# Reading a minibinder interface on a HEPN domain-containing protein

The target was a HEPN domain-containing protein.

Target sequence: MIKEFQYYINNNLVRKGSPDKIEAEALIKKAEGRIKFSIKTREINENTAPYIFEDIYECLREASQSLMSLKGYKPYSHEVIISFFKKFCNFEEQDVDTFNRYRILRNKTIYRGERVSSEKCKEALNFLVIFLPKIKKEFILQI

Starting binder sequence: MRELKRFFRRVLPDGLREIIREAIEVILEMVEDGDIDPDALRDLLQDNFKNALDEYDDVSPADKKSVQDAVEEIMDDAGSDDPFDIAEAVDEAF

This is the structural model for those sequences.
């Protein structure tokens, strides 16, 4: 269950420092690089889907973390990003919930060996196409 | 490890030790769930100890440093790069 942002501050799962535009820009560039050099360059099939999904998730995570860096927040856990979205951003609730479901899936692949089908990976790619521009729009509004 | 446990009991008030134990248990759950990346764990643990120690004036600066040094040594001596093993080793010391 995602807690309010202050919970993560109180439990030291996110650190507050000075806003860092240089780090934020670097994270956006890294996310774009994943699309250009990793995601776009490979066909999604049952063999590639786990690895392409990982890059899709990391692309979204890096872009999301760039927004946190603009406000000086450094998360130690991935779920903090969801709470940050709810407190500081104006994304649609269904987009935030969808990103959270992909975070949960990513965690299961790491510790439970859960396999990502090509169908699930294609769904994640469609979400990346929809949500990443919204994150980038928010980034531009904040700088 | 028994020596470290005795050291922590000697230099840390009971209330502070319980706060630290509770924080470590939250961190362990998140590590087990895969929600904390391995490269963030050491900084997270040290930040938790630093913040907890900074709230207590009853612990001398020298003892605060010794506790932080002991935690770093525990993490180094865990014998594994697995974040769960590292976090569990810290938890066992308390």
């Amino acid at each position: 269950m995602i807690k309010e942002f202050q919970y993560y501050i109180n439990n030291n799962l996110v650190r507050k420092g000075s806003p860092d535009k240089i780090e934020a820009e670097a994270l956006i560039k890294k996310a774009e690089g994943r699309i250009k050099f990793s995601i776009k360059t490979r066909e999604i099939n049952e063999n590639t889907a786990p690895y392409i999904f990982e890059d899709i998730y990391e692309c979204l995570r890096e872009a999301s973390q760039s927004l946190m860096s603009l406000k000086g927040y450094k998360p130690y856990s991935h779920e903090v990003i969801i709470s940050f979205f709810k407190k500081f951003c104006n994304f649609e609730e269904q987009d935030v919930d969808t990103f959270n479901r992909y975070r949960i899936l990513r965690n299961k692949t790491i510790y439970r060996g859960e396999r990502v089908s090509s169908e699930k990976c294609k769904e994640a790619l469609n979400f990346l196409v929809i949500f990443l521009p919204k994150i980038k729009k928010e980034f531009i509004l904040q700088i | 490890m028994r020596e470290l446990k005795r050291f922590f009991r000697r230099v840390l008030p009971d209330g502070l030790r319980e706060i630290i134990r509770e924080a470590i248990e939250v961190i362990l759950e998140m590590v087990e769930d895969g929600d904390i990346d391995p490269d963030a764990l050491r900084d997270l643990l040290q930040d938790n100890f630093k913040n907890a120690l900074d709230e207590y004036d009853d612990v001398s600066p020298a003892d605060k440093k010794s506790v932080q040094d002991a935690v770093e040594e525990i993490m180094d001596d865990a014998g594994s790069d697995d974040p769960f093993d590292i976090a569990e080793a810290v938890d066992e010391a308390f």

All structures and binding effects here are model predictions, and experiments might show something different.

## Helix 3 and target Y76

The first mutant carried the swaps A23S and A40N, and the predicted verdict was a greatly impaired binder. The starting design therefore remained the parent, the best design so far and the base for the next mutant. Binder position 23 had no stable target contact either way. N40 rested against target Y76, which alanine had only grazed, while binder L44 lost its contact with target L13. These small changes did not readily explain so large a loss.

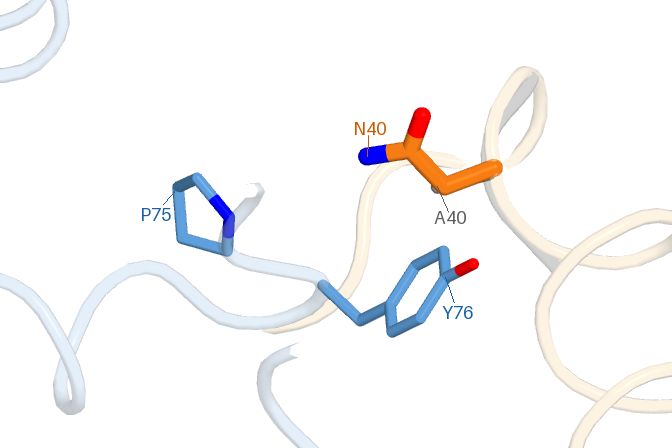
A40N near target P75 and Y76, with the old side chain gray, the new one orange and target residues blue. Each close-up shows one of several predicted models, with close polar atoms joined by dashes; the text counts only contacts that most of the models share.

The A40N and L44A mutant was predicted to gain affinity, and it became the parent. N40 again lay against target Y76. The small A44 kept leucine's contact with that ring but no longer reached target L13. Elsewhere, binder V26 met target N11, and binder N51 stopped packing against target N12. Less bulk at 44 may have let helix 3 settle more comfortably, though neither swap was tested alone.

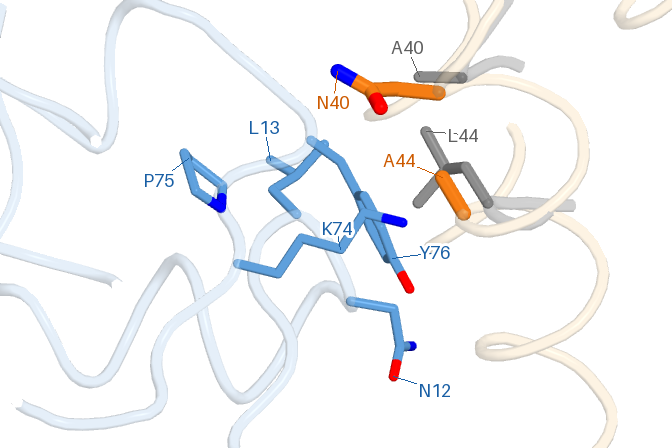
L44A and A40N beside target N12, L13, K74, P75 and Y76.

## The loop between helices 2 and 3

Applied to the new parent, I27L, E32A and I36V were predicted to be highly detrimental to binding, and were dropped. V36 touched target S77 as isoleucine had. Position 27 still brushed target L13 but no longer N11, and position 32 stayed at the fringe of target Y111. Such similar contacts left the loss unexplained.

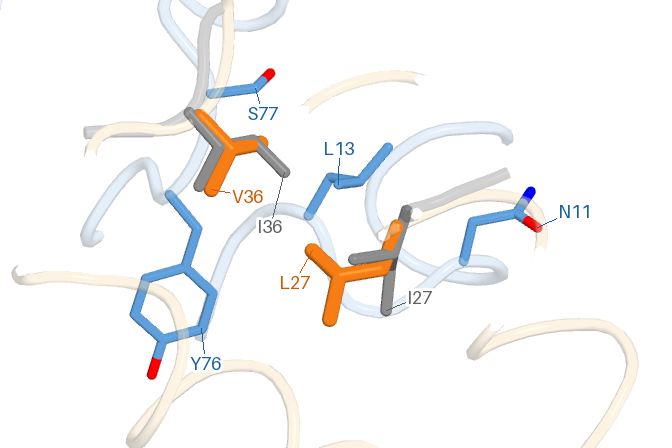
I36V and I27L with target N11, L13, Y76 and S77.

Introducing I27Y, D35Y and A44M sharply decreased predicted affinity, so the parent stayed. The mutant could not be placed reliably on the target, leaving only the old contacts to reason from. Binder D35 had hydrogen-bonded to target N107 and the backbone of target H78 and E79, and formed a salt bridge with target R103. Tyrosine probably could not reproduce that compact, charged arrangement, though added bulk at 27 and 44 may also have mattered.

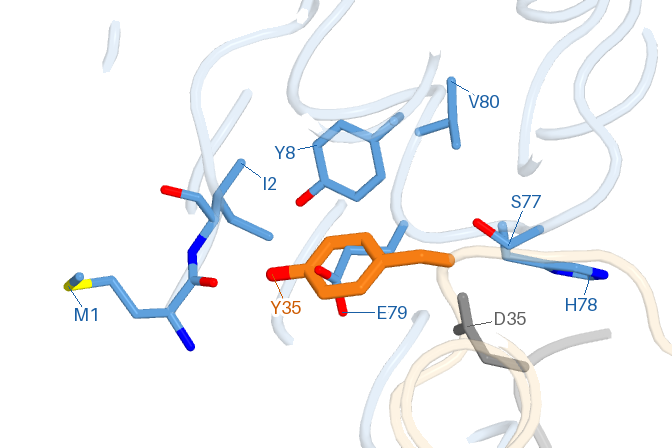
D35Y laid onto the parent's pose, near target Y8, S77, H78 and E79.

For D35E with I36L, the computed verdict was a much weaker binder, and neither swap was kept. No dependable bound structure emerged. Glutamate retains aspartate's charge but adds a methylene, which could have misaligned the bonds to the target backbone. Leucine branches differently from isoleucine and may have fitted poorly beside target S77. Chemically conservative swaps can still change geometry.

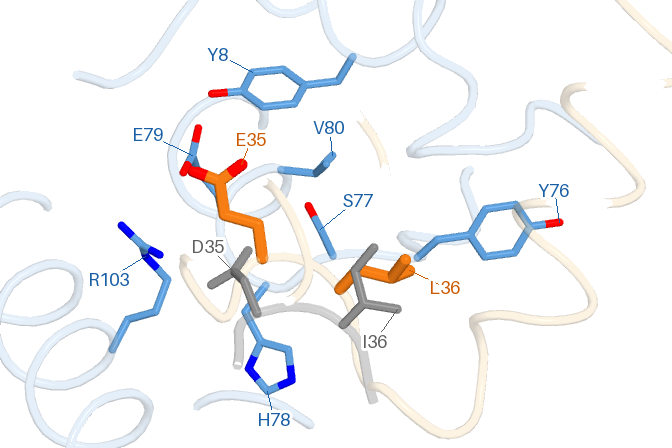
D35E and I36L overlaid on the parent's pose, with target S77, H78, E79 and R103.

The G34E, D35Y and I36Y mutant was predicted to lose a great deal of affinity, and was discarded. Its position on the target was uncertain. Binder G34 had made a backbone hydrogen bond to target R106, next to the D35 network. Glycine permits backbone angles that other residues resist, so replacing it and enlarging the next two residues plausibly distorted the loop.

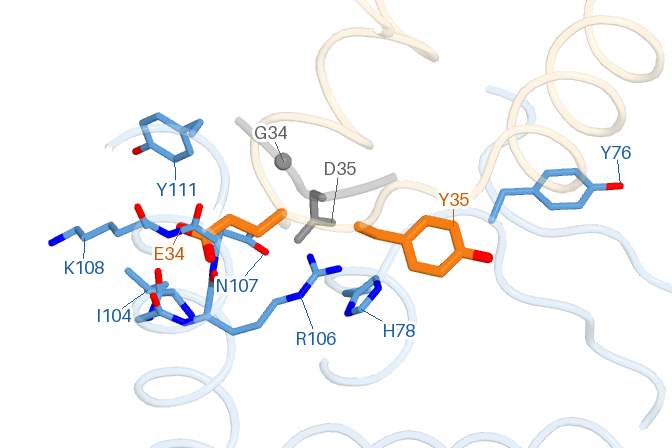
D35Y and G34E laid onto the parent's pose, near target H78, R106, N107 and Y111.

Together, M30W and D35H were predicted to harm binding severely, and the parent stood. There was no trustworthy complex to inspect. In the parent, M30 had lain against target Y8 and L13, where a rigid tryptophan might not fit as flexible methionine did. Histidine also lacks the negative charge that had paired D35 with target R103.

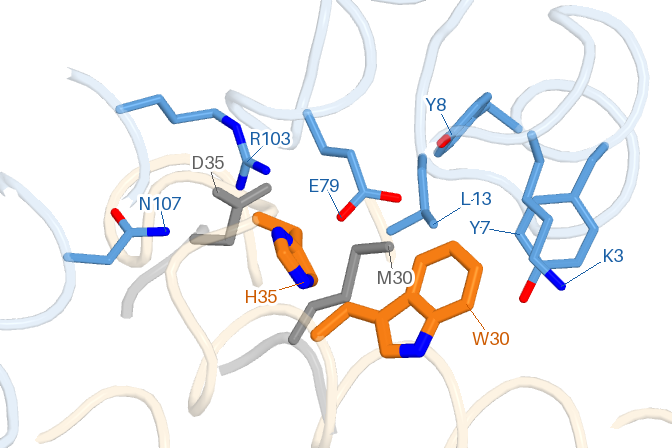
D35H and M30W overlaid on the parent's pose, with target Y8, L13, E79 and R103.

## The loop and its flanking helices

Introducing N40S and A44I greatly lowered modelled affinity, and both were rejected. Each new residue still touched target Y76, but binder D47 stopped packing against that ring and binder V26 lost target N11. Isoleucine, branched close to the backbone, may have propped the helix away from the surface, although serine's share could not be separated.

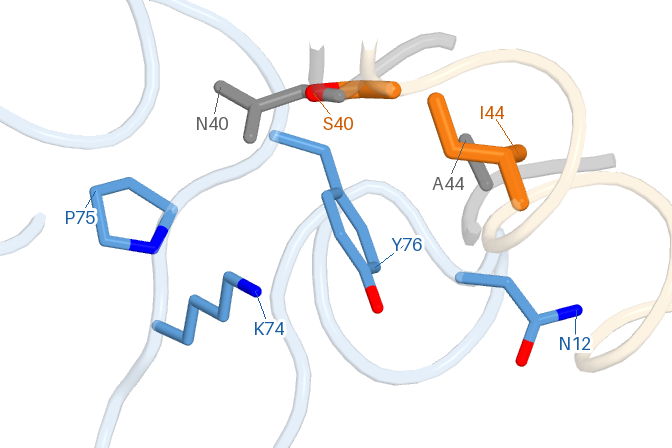
A44I and N40S beside target N12, K74, P75 and Y76.

The predicted verdict on D35S with D47N was a badly impaired binder, leaving the parent in place. No reliable binding arrangement was found. Binder D47 had formed a salt bridge with target R15 and a hydrogen bond with target Y76, while D35 had paired with target R103. Both replacements were polar but neutral, suggesting that hydrogen bonding alone was insufficient at one or both sites.

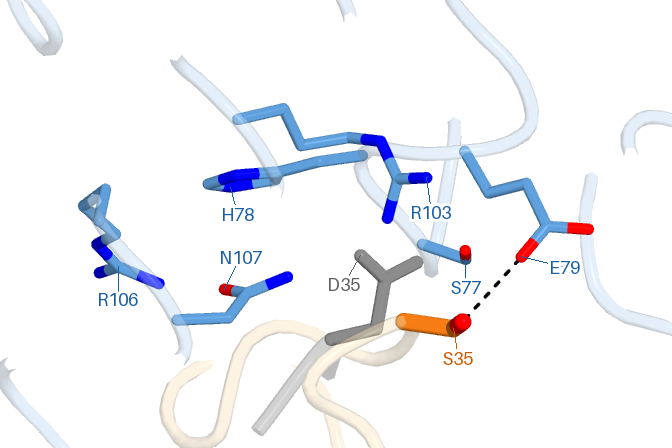
D35S among target S77, H78, E79, R103, R106 and N107.

The G34V and D47E mutant was expected to lose much of its affinity, and was set aside. Its placement was unresolved even though D35 remained. Valine may have strained the backbone turn that bonded to target R106, or the longer acid at 47 may have overshot target R15 and Y76.

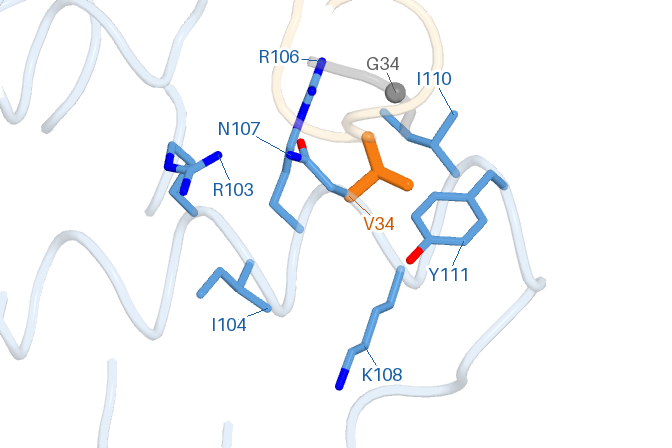
G34V laid onto the parent's pose, near target R103, R106, N107 and Y111.

Applied to the parent, M30G and D35N were predicted to be very damaging to binding, and were not retained. The bound structure was again uncertain. Asparagine nearly matches aspartate in shape, so the result hinted that charge mattered at 35. However, glycine also removed the side chain touching target Y8 and L13, and it tends to destabilize helices.

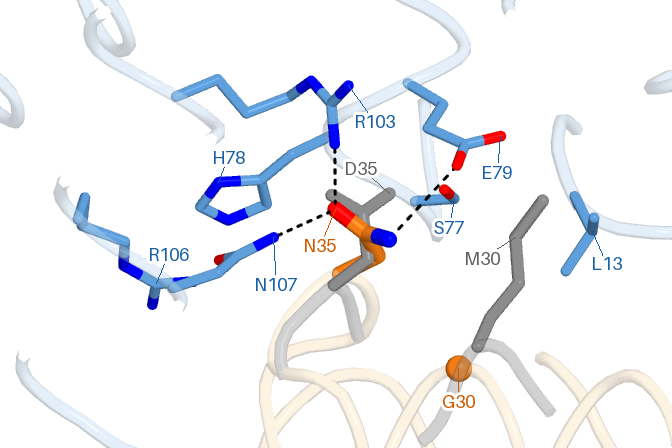
D35N and M30G with target L13, H78, E79, R103 and N107.

Introducing I27A, M30F and N40H cut computed affinity steeply, so the parent was kept. F30 preserved methionine's contacts with target Y8 and L13 and added target S77 and E79. H40 stayed against target Y76, while A27 lost isoleucine's faint contacts with target N11 and L13. The contacts gave no clear cause, but they showed that touching more of the target need not improve a design.

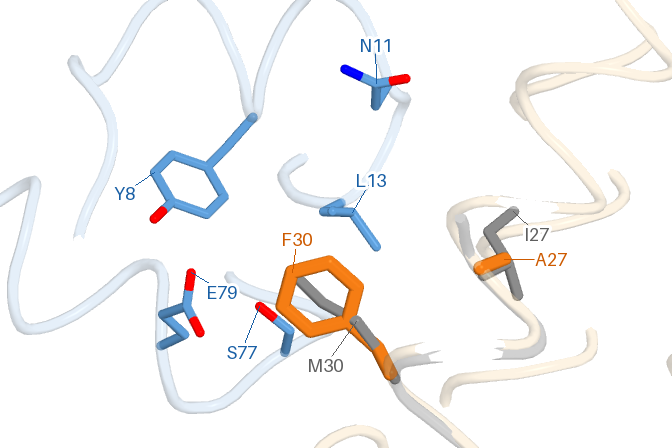
M30F and I27A beside target Y8, N11, L13, S77 and E79.

For M30R, D35F and N40F, the modelled verdict was a far poorer binder, and none was carried forward. The mutant had no credible placement. Arginine brought charge to a position facing target Y8 and L13, while F35 offered a nonpolar ring to a polar site. Either mismatch could have contributed, as could the bulk of F40 beside target Y76.

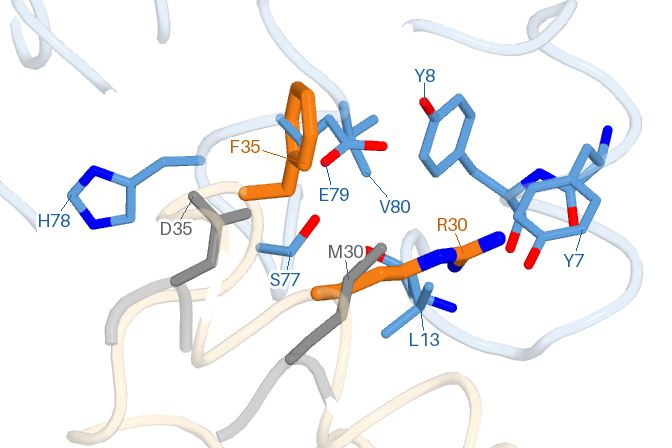
D35F and M30R overlaid on the parent's pose, with target Y8, L13, H78 and E79.

## Helix 3 between target N12 and Y76

The R6G and N48T mutant was predicted to gain affinity, and it became the parent. Binder position 6 had no persistent target contact before or after. T48 touched and hydrogen-bonded to target N12, as asparagine had, and binder D47 now also leaned against N12. Threonine may have subtly improved the local fit, but an indirect effect of G6 was also possible.

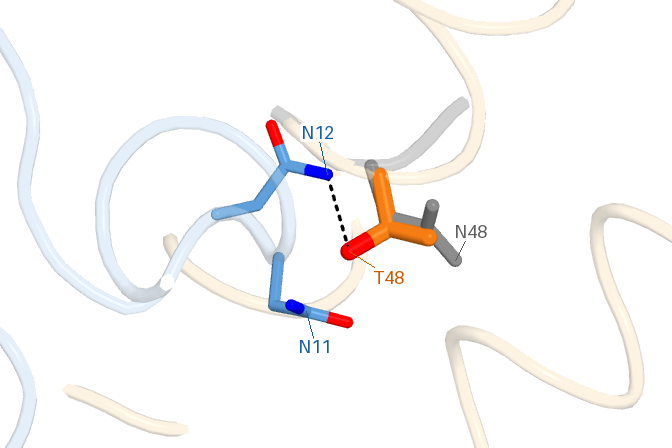
N48T beside target N11 and N12.

Applied to this parent, D43Q and A44P were predicted to be strongly detrimental to binding, and were dropped. The binder shifted on the target. D43 had formed a salt bridge with target K74 and touched target Y76, whereas Q43 held no lasting contact. P44 left Y76 and merely skimmed target R112. Binder D47 also lost Y76, and T48 stopped packing against target N12. Proline lacks the backbone amide hydrogen a helix needs, so distortion probably compounded the lost charge pair.

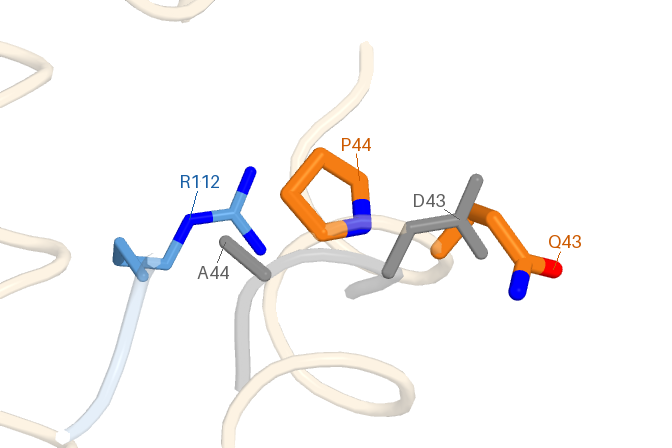
D43Q and A44P with target R112, the parent laid onto the new pose.

Introducing A44I and P83R decreased predicted affinity, and the parent was retained. R83 made fuller contact with target Y111 than proline had, I44 still met target Y76, and binder I36 reached target L13. However, binder D37 lost its packing against target H78, and T48 its hydrogen bond to target N12. As in the earlier A44I mutant, binder D47 no longer packed against Y76, strengthening the suspicion that isoleucine crowded this face.

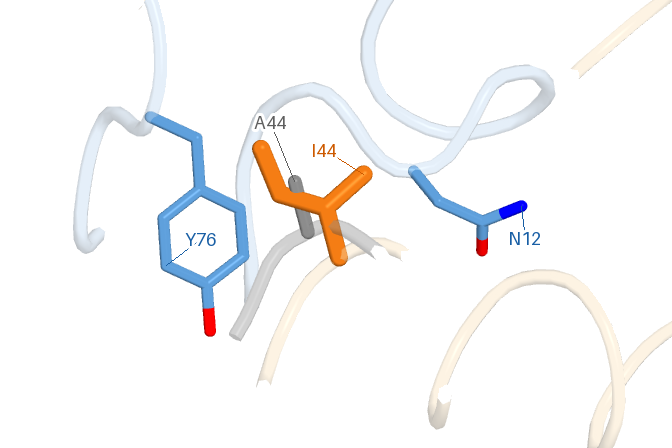
A44I near target N12 and Y76.

## Helix 2 and the rim of the interface

For V31A, L53M and A62E, the predicted verdict was an improved binder, which became the parent. A31 gave up valine's glancing contact with target Y111, and positions 53 and 62 had no regular target contact in either form. Binder I36 gained contact with target Y76. A small rearrangement within the binder might have helped, but no single swap could be credited.

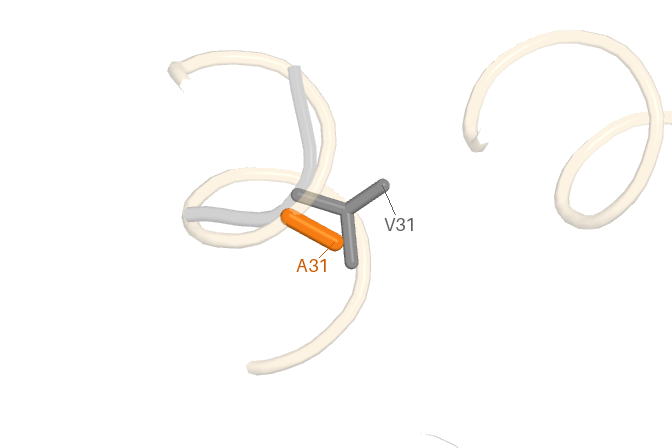
V31A, with no target residue close enough to be drawn.

The A23S and M30H mutant was predicted to keep roughly the parent's affinity, and did not replace it. Position 23 again made no stable target contact. H30 retained target L13 and traded methionine's contact with target E79 for a hydrogen bond to target Y7. Binder D35 gained packing and a hydrogen bond with target S77, but lost its packing against H78, salt bridge to R103 and hydrogen bond to N107. The backbone of binder D33 bonded to target N107 instead. Gains and losses apparently balanced.

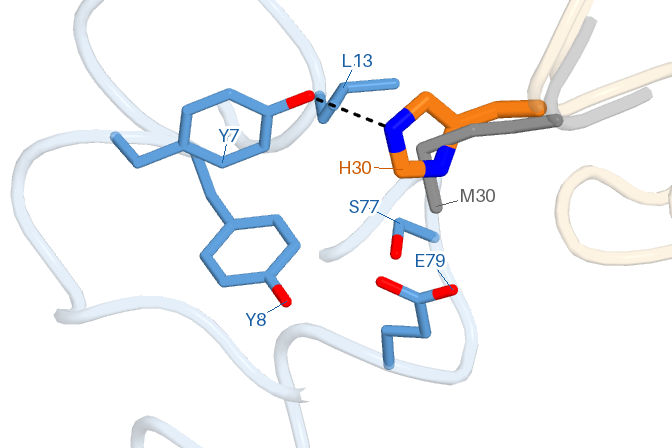
M30H among target Y7, Y8, L13, S77 and E79.

## What the target wants from a binder

The best design combined R6G, V31A, A40N, L44A, N48T, L53M and A62E. It was predicted to bind far better than the start, with a confidently modelled interface.

Final binder sequence: MRELKGFFRRVLPDGLREIIREAIEVILEMAEDGDIDPDNLRDALQDTFKNAMDEYDDVSPEDKKSVQDAVEEIMDDAGSDDPFDIAEAVDEAF

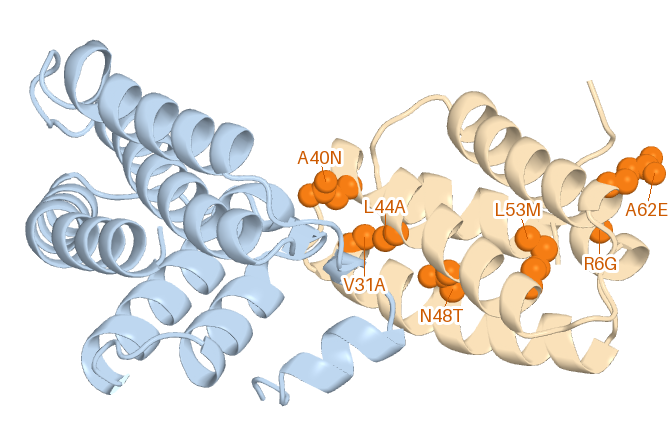
The whole final complex, with the target pale blue, the binder pale orange and side chains that differ from the start as orange spheres.

The predictions favored keeping the binder's loop intact: G34 for its backbone bond to target R106, I36 against target Y76 and S77, and acidic D37 engaging target H78 and R106. At 35 they favored a short acid, reaching target R103, N107 and the backbone of H78 and E79 despite E79's like charge. Every mutant altering 34 or 35 lacked a reliable placement, although each also carried other swaps.

On helix 3, the favored pattern surrounded target Y76 with polar N40, small A44 and acidic D43 and D47, with D43 also pairing with target K74. Polar T48 and N51 met target N12. On helix 2, V26 touched target N11 and flexible M30 covered target L13, where histidine also appeared tolerable. Farther along the binder, aromatic F84 lay against target Y111.

The predictions disfavored combinations that reshaped the loop, neutralized the interface aspartates, put large aromatics, arginine or glycine at 30, or placed bulky residues or proline at 44. Because swaps always came in groups, these preferences remain inferences about individual positions.